The target was citrate lyase holo-[acyl-carrier protein] synthase from Sulfurospirillum, possibly just one domain of it: MKSNSWLNEVLENREARVEKQTTLRKKYNLPVLSLTINIPGEIKKTPEALVVFEAALSCIEGLGINIAEKILTCKKTGYEALFCLHVQASQLKKLTCKIEESHPLGRLMDIDVIDEQGHILSRKSPRKCFVCEENAKVCARARKHSLSELSSYIKQKIDDYQASL

The starting design was an 82-residue, three-helix minibinder: SVLRFVEEMEREIDELADMLEEATDFAALRRIYDRMERLRERIDEVSRRPDLTPRERAALDKLSEHLDDFVAWFQMFVQHSQ

Predicted structure:
Amino acid sequence: MKSNSWLNEVLENREARVEKQTTLRKKYNLPVLSLTINIPGEIKKTPEALVVFEAALSCIEGLGINIAEKILTCKKTGYEALFCLHVQASQLKKLTCKIEESHPLGRLMDIDVIDEQGHILSRKSPRKCFVCEENAKVCARARKHSLSELSSYIKQKIDDYQASL
Amino acid sequence: SVLRFVEEMEREIDELADMLEEATDFAALRRIYDRMERLRERIDEVSRRPDLTPRERAALDKLSEHLDDFVAWFQMFVQHSQ
Repeated sequence: MKSNSWLNEVLENREARVEKQTTLRKKYNLPVLSLTINIPGEIKKTPEALVVFEAALSCIEGLGINIAEKILTCKKTGYEALFCLHVQASQLKKLTCKIEESHPLGRLMDIDVIDEQGHILSRKSPRKCFVCEENAKVCARARKHSLSELSSYIKQKIDDYQASL
Repeated sequence: SVLRFVEEMEREIDELADMLEEATDFAALRRIYDRMERLRERIDEVSRRPDLTPRERAALDKLSEHLDDFVAWFQMFVQHSQ
């Protein structure tokens, strides 16, 4: 049977994540950091994704900000984390953008900040393609890199990162 | 013809890409998702025809790759919080 269950699972998981974000934000009246791993392909729970996820957790926990609550989720749809943090939302956004921009795997880290009122804070500049320096949406629309090319490049970058540890 | 079908499906994928760039809610994403699935079914049905010429098979393979690329983009977009 041709089922779109994997994509439907992604949509349902996104809805569940938003509900968890809302619950957590309202519980503490604090901003929420939402971490997902931005890899291509249908299978999201992979050893490569875990490497990126653990790197991101290390960066976030290394900020030295008091954590009110942390929720880790490991599902077929991938690795996710929510952090409720004792910090101003705007300052948190600056710090998370720096992680995404400066870490070797940062372009694979999708880190959103939801402010105390429930607004998702915007990036100042668009996300860049992991393979080149172009805008990620423009690169995807133009089909500059096949799924196979992207996957191979990502695997190599993760392997290089691991070797450097 | 199969080649005309391919051209039509290519235009539909471009329309879905436009819709994705403009999408603002889950209802829009589900509409894109539903159309994507119908496109896959139509392409698969035509691809199973026994009398395809080599040129027609190549065109359908290329079309299928385009849809695969769109699906990957859609999936990455949906994973992002916004």

The site included the target's N-terminus and first helix, where hydrophobic Trp6, Leu7 and Leu11 preceded Arg14 and Arg17, along with the loop around Pro40 and a basic patch of Lys137, Arg141 and Arg143. Structures and outcomes alike were computed, so every verdict came from a prediction rather than an experiment. Each mutant was compared with the parent sequence, meaning the best design up to that point.

The first mutant was E37F+E65Q, in binder helices 2 and 3. The starting design could not be placed reliably on the target, so neither glutamate had known contacts. The mutant ranked about the same and was set aside. Its placement was uncertain too.

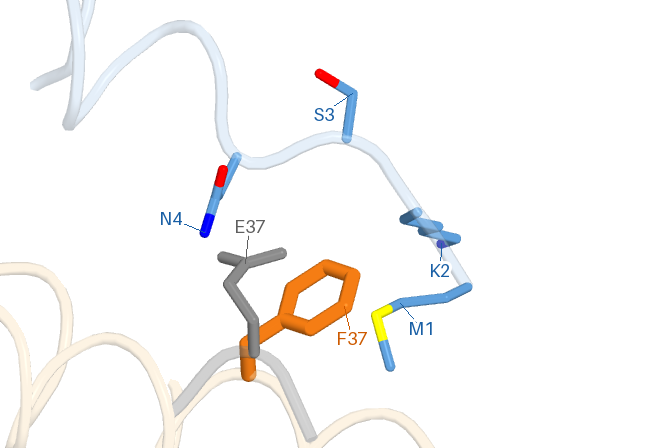
E37F is shown near target Met1 through Asn4, with the old side chain gray, the new one orange and target residues blue. Here and below, any dashes link polar atoms that lie close in one sampled model; some don't hold up in repeat predictions, and the text doesn't count them.

D14Q+F74Y changed helices 1 and 3, again at residues without assignable partners. It ranked worse and was dropped. With no dependable pose, contacts could not explain why.

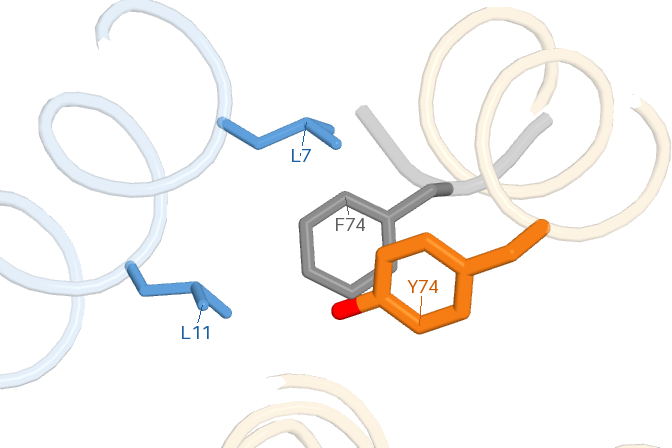
F74Y is shown with target Leu7 and Leu11.

D69H replaced a helix 3 aspartate whose contacts were likewise unknown. Predicted affinity rose, and this became the parent sequence. The binder now had a credible pose, with His69 resting against target Arg143 and Leu147 and hydrogen bonding to the backbone of target His145. The ring probably offered a packing surface that aspartate lacked.

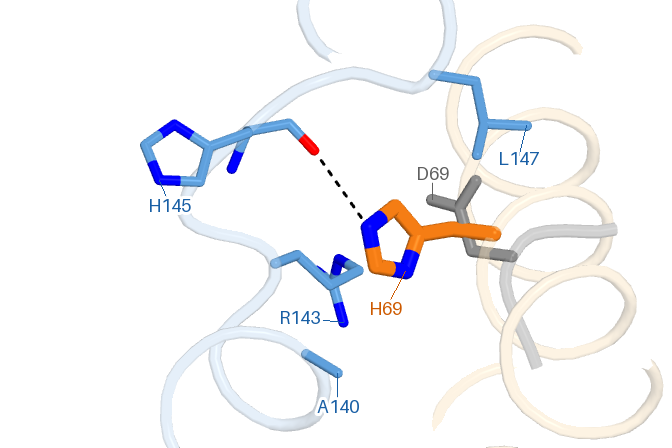
D69H is shown with target Arg143, His145 and Leu147.

Y33K+E41H altered helix 2, where Tyr33 lay against target Asn4 and Leu7, and Glu41 had no lasting partner. Predicted binding hardly changed, so the parent sequence stayed. Lys33 touched target Leu7, Asn8 and Leu11 and hydrogen bonded to Asn8, while binder Arg30 lost its own bond to that residue, perhaps an even trade.

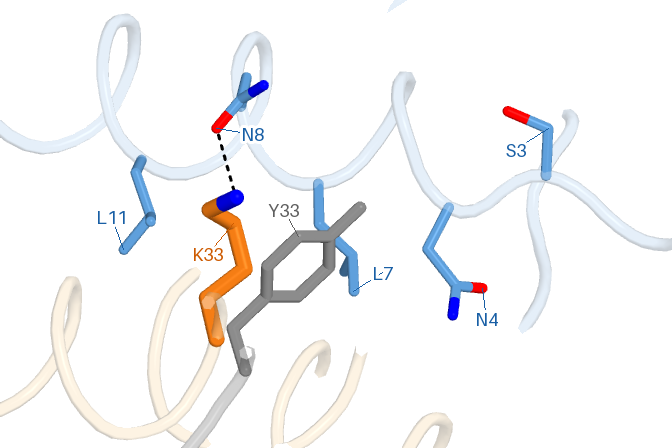
Y33K is shown with target Asn4, Leu7, Asn8 and Leu11.

D68G+Q75E took us back to helix 3, where Asp68 grazed target Leu147 and Gln75 leaned on target Trp6. The pair was computed to be favorable and was carried forward. Gly68 remained peripheral, but Glu75 met target Trp6, Leu7 and Pro40, hydrogen bonded to the Gly41 backbone and formed a salt bridge with Lys44. An acid plausibly suited that loop, though the two substitutions' effects could not be separated.

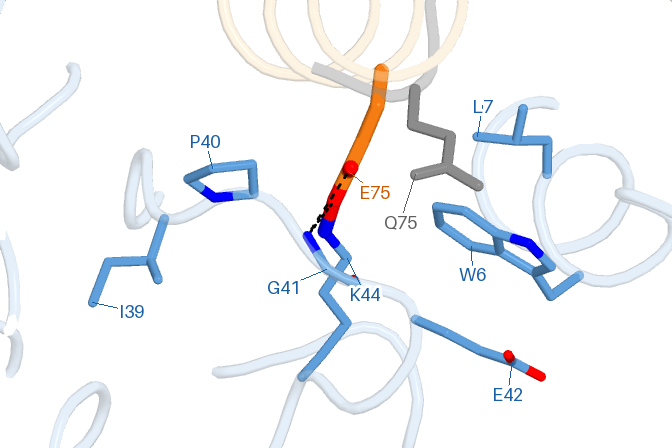
Q75E is shown with target Trp6, Leu7, Pro40, Gly41 and Lys44.

In E21K+F77W, the helix 1 glutamate had paired with target Arg141, and the helix 3 phenylalanine had brushed target Arg14 and Lys137. Predicted affinity fell sharply, and the mutant was discarded. It no longer had a trustworthy pose. Repulsion between the new lysine and the basic patch, crowding by tryptophan, or both could have been responsible.

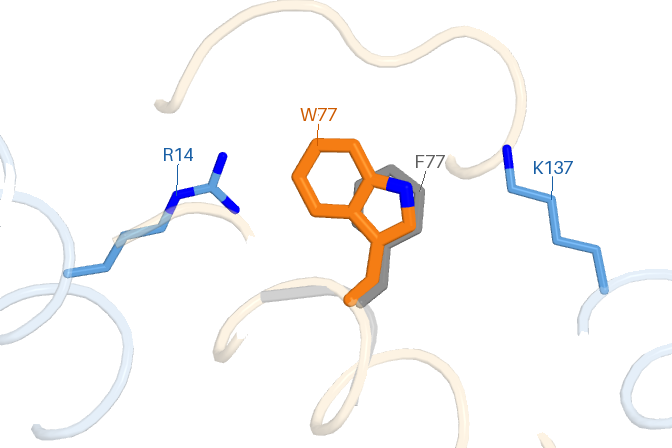
F77W is overlaid on the earlier design's pose, beside target Arg14 and Lys137.

D18E+E21D exchanged the two helix 1 acids, each salt-bridged to target Arg141. The result was computed to be roughly neutral, and neither substitution was kept. Glu18 scarcely reached that arginine, whereas Asp21 bridged to both it and target Lys137. One acid seemed to compensate for the other.

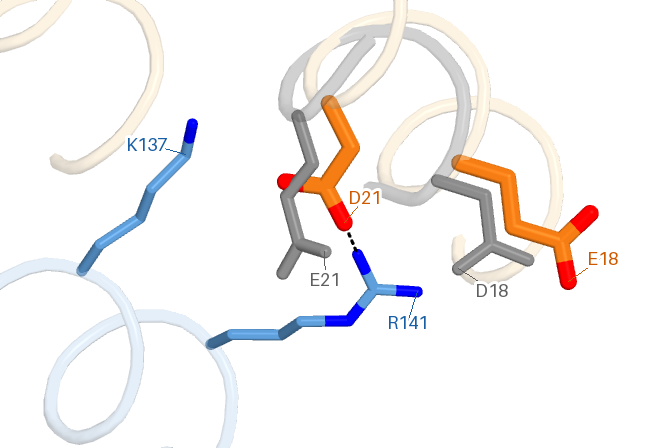
D18E+E21D is shown with target Lys137 and Arg141.

E37T replaced a helix 2 glutamate that hydrogen bonded to both the backbone and side chain of target Asn4. It was predicted to impair binding and was rejected. Thr37 held no consistent contact, probably because it was too short to span the gap, and binder Tyr33 also slipped off target Asn8 and Leu11.

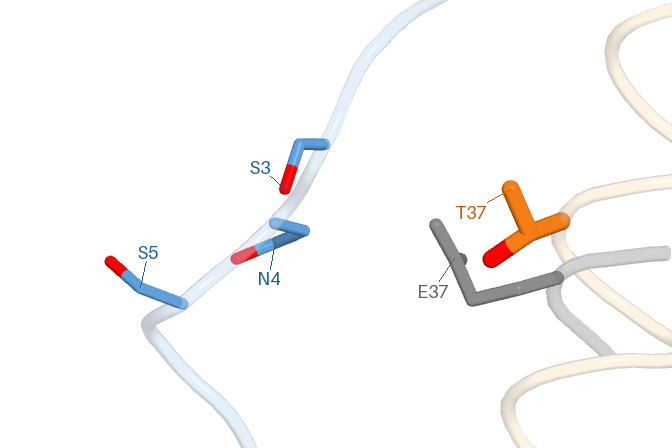
E37T is shown with target Ser3, Asn4 and Ser5.

L29I+E75L changed a helix 2 leucine seated against target Leu11 and Arg14, plus the glutamate bonded to target Gly41 and Lys44. This mutant ranked worse, leaving the parent sequence in place. Ile29 lost steady contact, and Leu75 touched target Trp6 and Glu42 without those polar bonds. Isoleucine's different branching or leucine's hydrophobic bulk beside a charged loop might have been the cause.

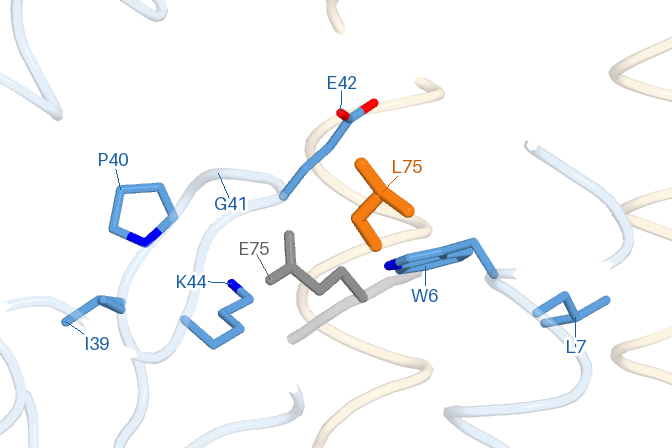
E75L is shown with target Trp6, Gly41, Glu42 and Lys44.

E75A alone removed the same glutamate, which spanned target Trp6 and the Pro40 loop. Predicted affinity held about level, and Glu75 was retained. Ala75 touched only target Trp6, while the backbones of binder His80 and Ser81 gained hydrogen bonds to target Arg17 and Gln21, respectively. The salt bridge thus looked dispensable, perhaps because other contacts compensated, and its loss alone was unlikely to explain the previous mutant.

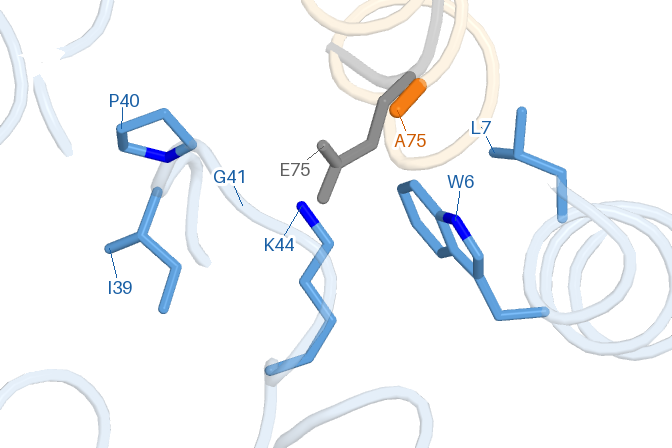
E75A is shown with target Trp6, Pro40, Gly41 and Lys44.

V78A+S81D lay near the binder's C-terminus. Val78, in helix 3, contacted target Val10, Leu11 and Arg14, and both it and Ser81, in the tail, bonded to that arginine through their backbones. The pair was expected to help and entered the parent sequence. Ala78 kept the Leu11 contact and the backbone bond. Asp81 formed a salt bridge with target Arg17 and hydrogen bonds to target Gln21 and Ser34. These may have outweighed repulsion from nearby target Asp112, although the smaller alanine could also have contributed.

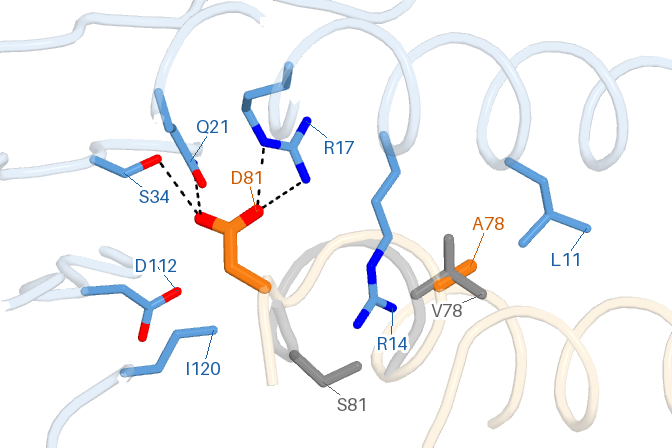
V78A+S81D is shown with target Leu11, Arg14, Arg17, Gln21, Ser34 and Asp112.

In F26L+Q79M, Phe26 of helix 2 had covered target Leu11 and Glu15, while Gln79 of helix 3 had touched target Val10 and made a backbone hydrogen bond to target Arg17. Binding was predicted to improve, and both substitutions were adopted. Leu26 settled against target Arg14 and Glu15. Met79 preserved the old contacts and added target Lys44, and binder Trp73 and Met76 newly engaged target Lys137. Flexible, nonpolar methionine may have suited the valine and the lysine's hydrocarbon stem, but neither substitution was tested alone.

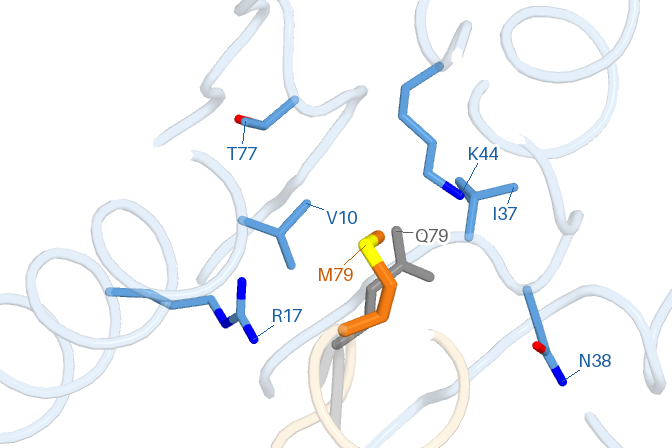
Q79M is shown with target Val10, Arg17 and Lys44.

A17W+A72I enlarged alanines in helices 1 and 3 that skimmed target Arg141 and Leu147, respectively. The combination was computed to be unfavorable and was not kept. Trp17 pressed against target Ala140 and Arg141, and Ile72 against target Leu147. However, binder Arg30 and His66 lost their respective hydrogen bonds to target Asn8 and Arg143, suggesting that added bulk disturbed the fit elsewhere.

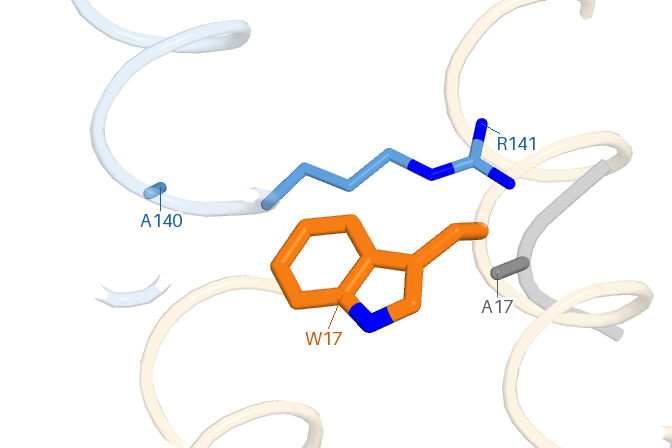
A17W is shown with target Ala140 and Arg141.

A17W then appeared by itself, replacing the alanine at the edge of target Arg141. It ranked far worse than the parent sequence and was dropped. Tryptophan again met target Ala140 and Arg141, while binder His66 lost its bond to target Arg143, and binder Trp73 its bond to the target's Lys137 backbone. The large ring probably unsettled this patch, and Ile72 had apparently softened the penalty before.

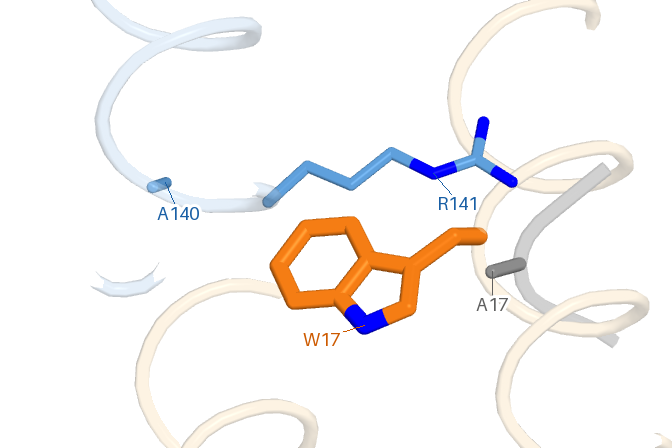
The single substitution A17W is shown beside target Ala140 and Arg141.

A17W+R30Q combined that substitution with one in helix 2, where Arg30 hydrogen bonded to target Asn8, lay on Leu11 and salt-bridged to Glu15. Predicted affinity fell steeply, and the parent sequence stood. Trp17 made the same contacts as before, Gln30 only grazed target Leu7 and Leu11, and the binder shifted. Since tryptophan alone had carried a large penalty, the cost of losing the arginine remained unclear.

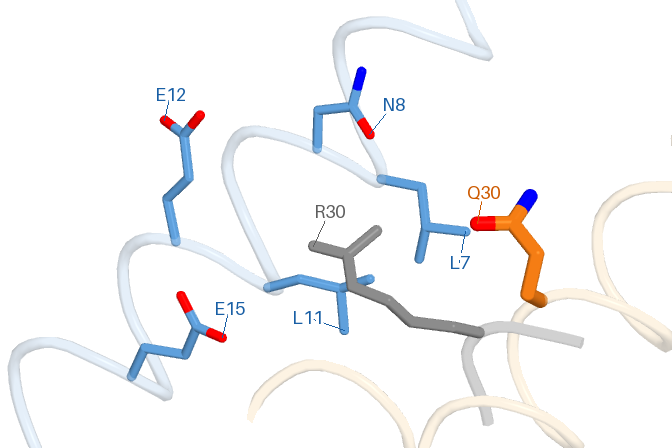
R30Q is shown with target Leu7, Asn8, Leu11 and Glu15.

The best design overall therefore carried F26L+D68G+D69H+Q75E+V78A+Q79M+S81D. It ranked far better than the start and had a confidently predicted interface: SVLRFVEEMEREIDELADMLEEATDLAALRRIYDRMERLRERIDEVSRRPDLTPRERAALDKLSEHLGHFVAWFEMFAMHDQ

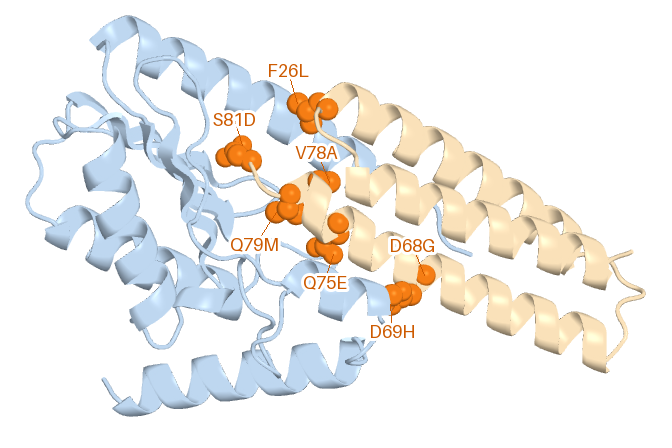
The final complex is shown with the target pale blue, the binder pale orange and side chains that differ from the start as orange spheres.

So what did this target want from a binder? Along its N-terminus and first helix, the predictions favored a long polar side chain, binder Glu37, reaching target Asn4, with binder Leu29, Tyr33 and Phe74 covering the target's Leu7 and Leu11 surface. At the basic patch, they favored binder His69 against target Arg143 and acids at binder positions 18 and 21 facing target Arg141, with a small residue at position 17. Near the binder's tail they favored small Ala78, nonpolar Met79 and acidic Asp81 beside target Arg17, though these, like Leu26 and Gly68, were supported only in pairs. Binder position 75 accepted either glutamate or alanine.

The clearest things to avoid in the binder were tryptophan at 17 and threonine at 37, followed by the combinations E21K+F77W and L29I+E75L. Extra contact from a larger side chain was not enough to raise predicted affinity when existing hydrogen bonds gave way.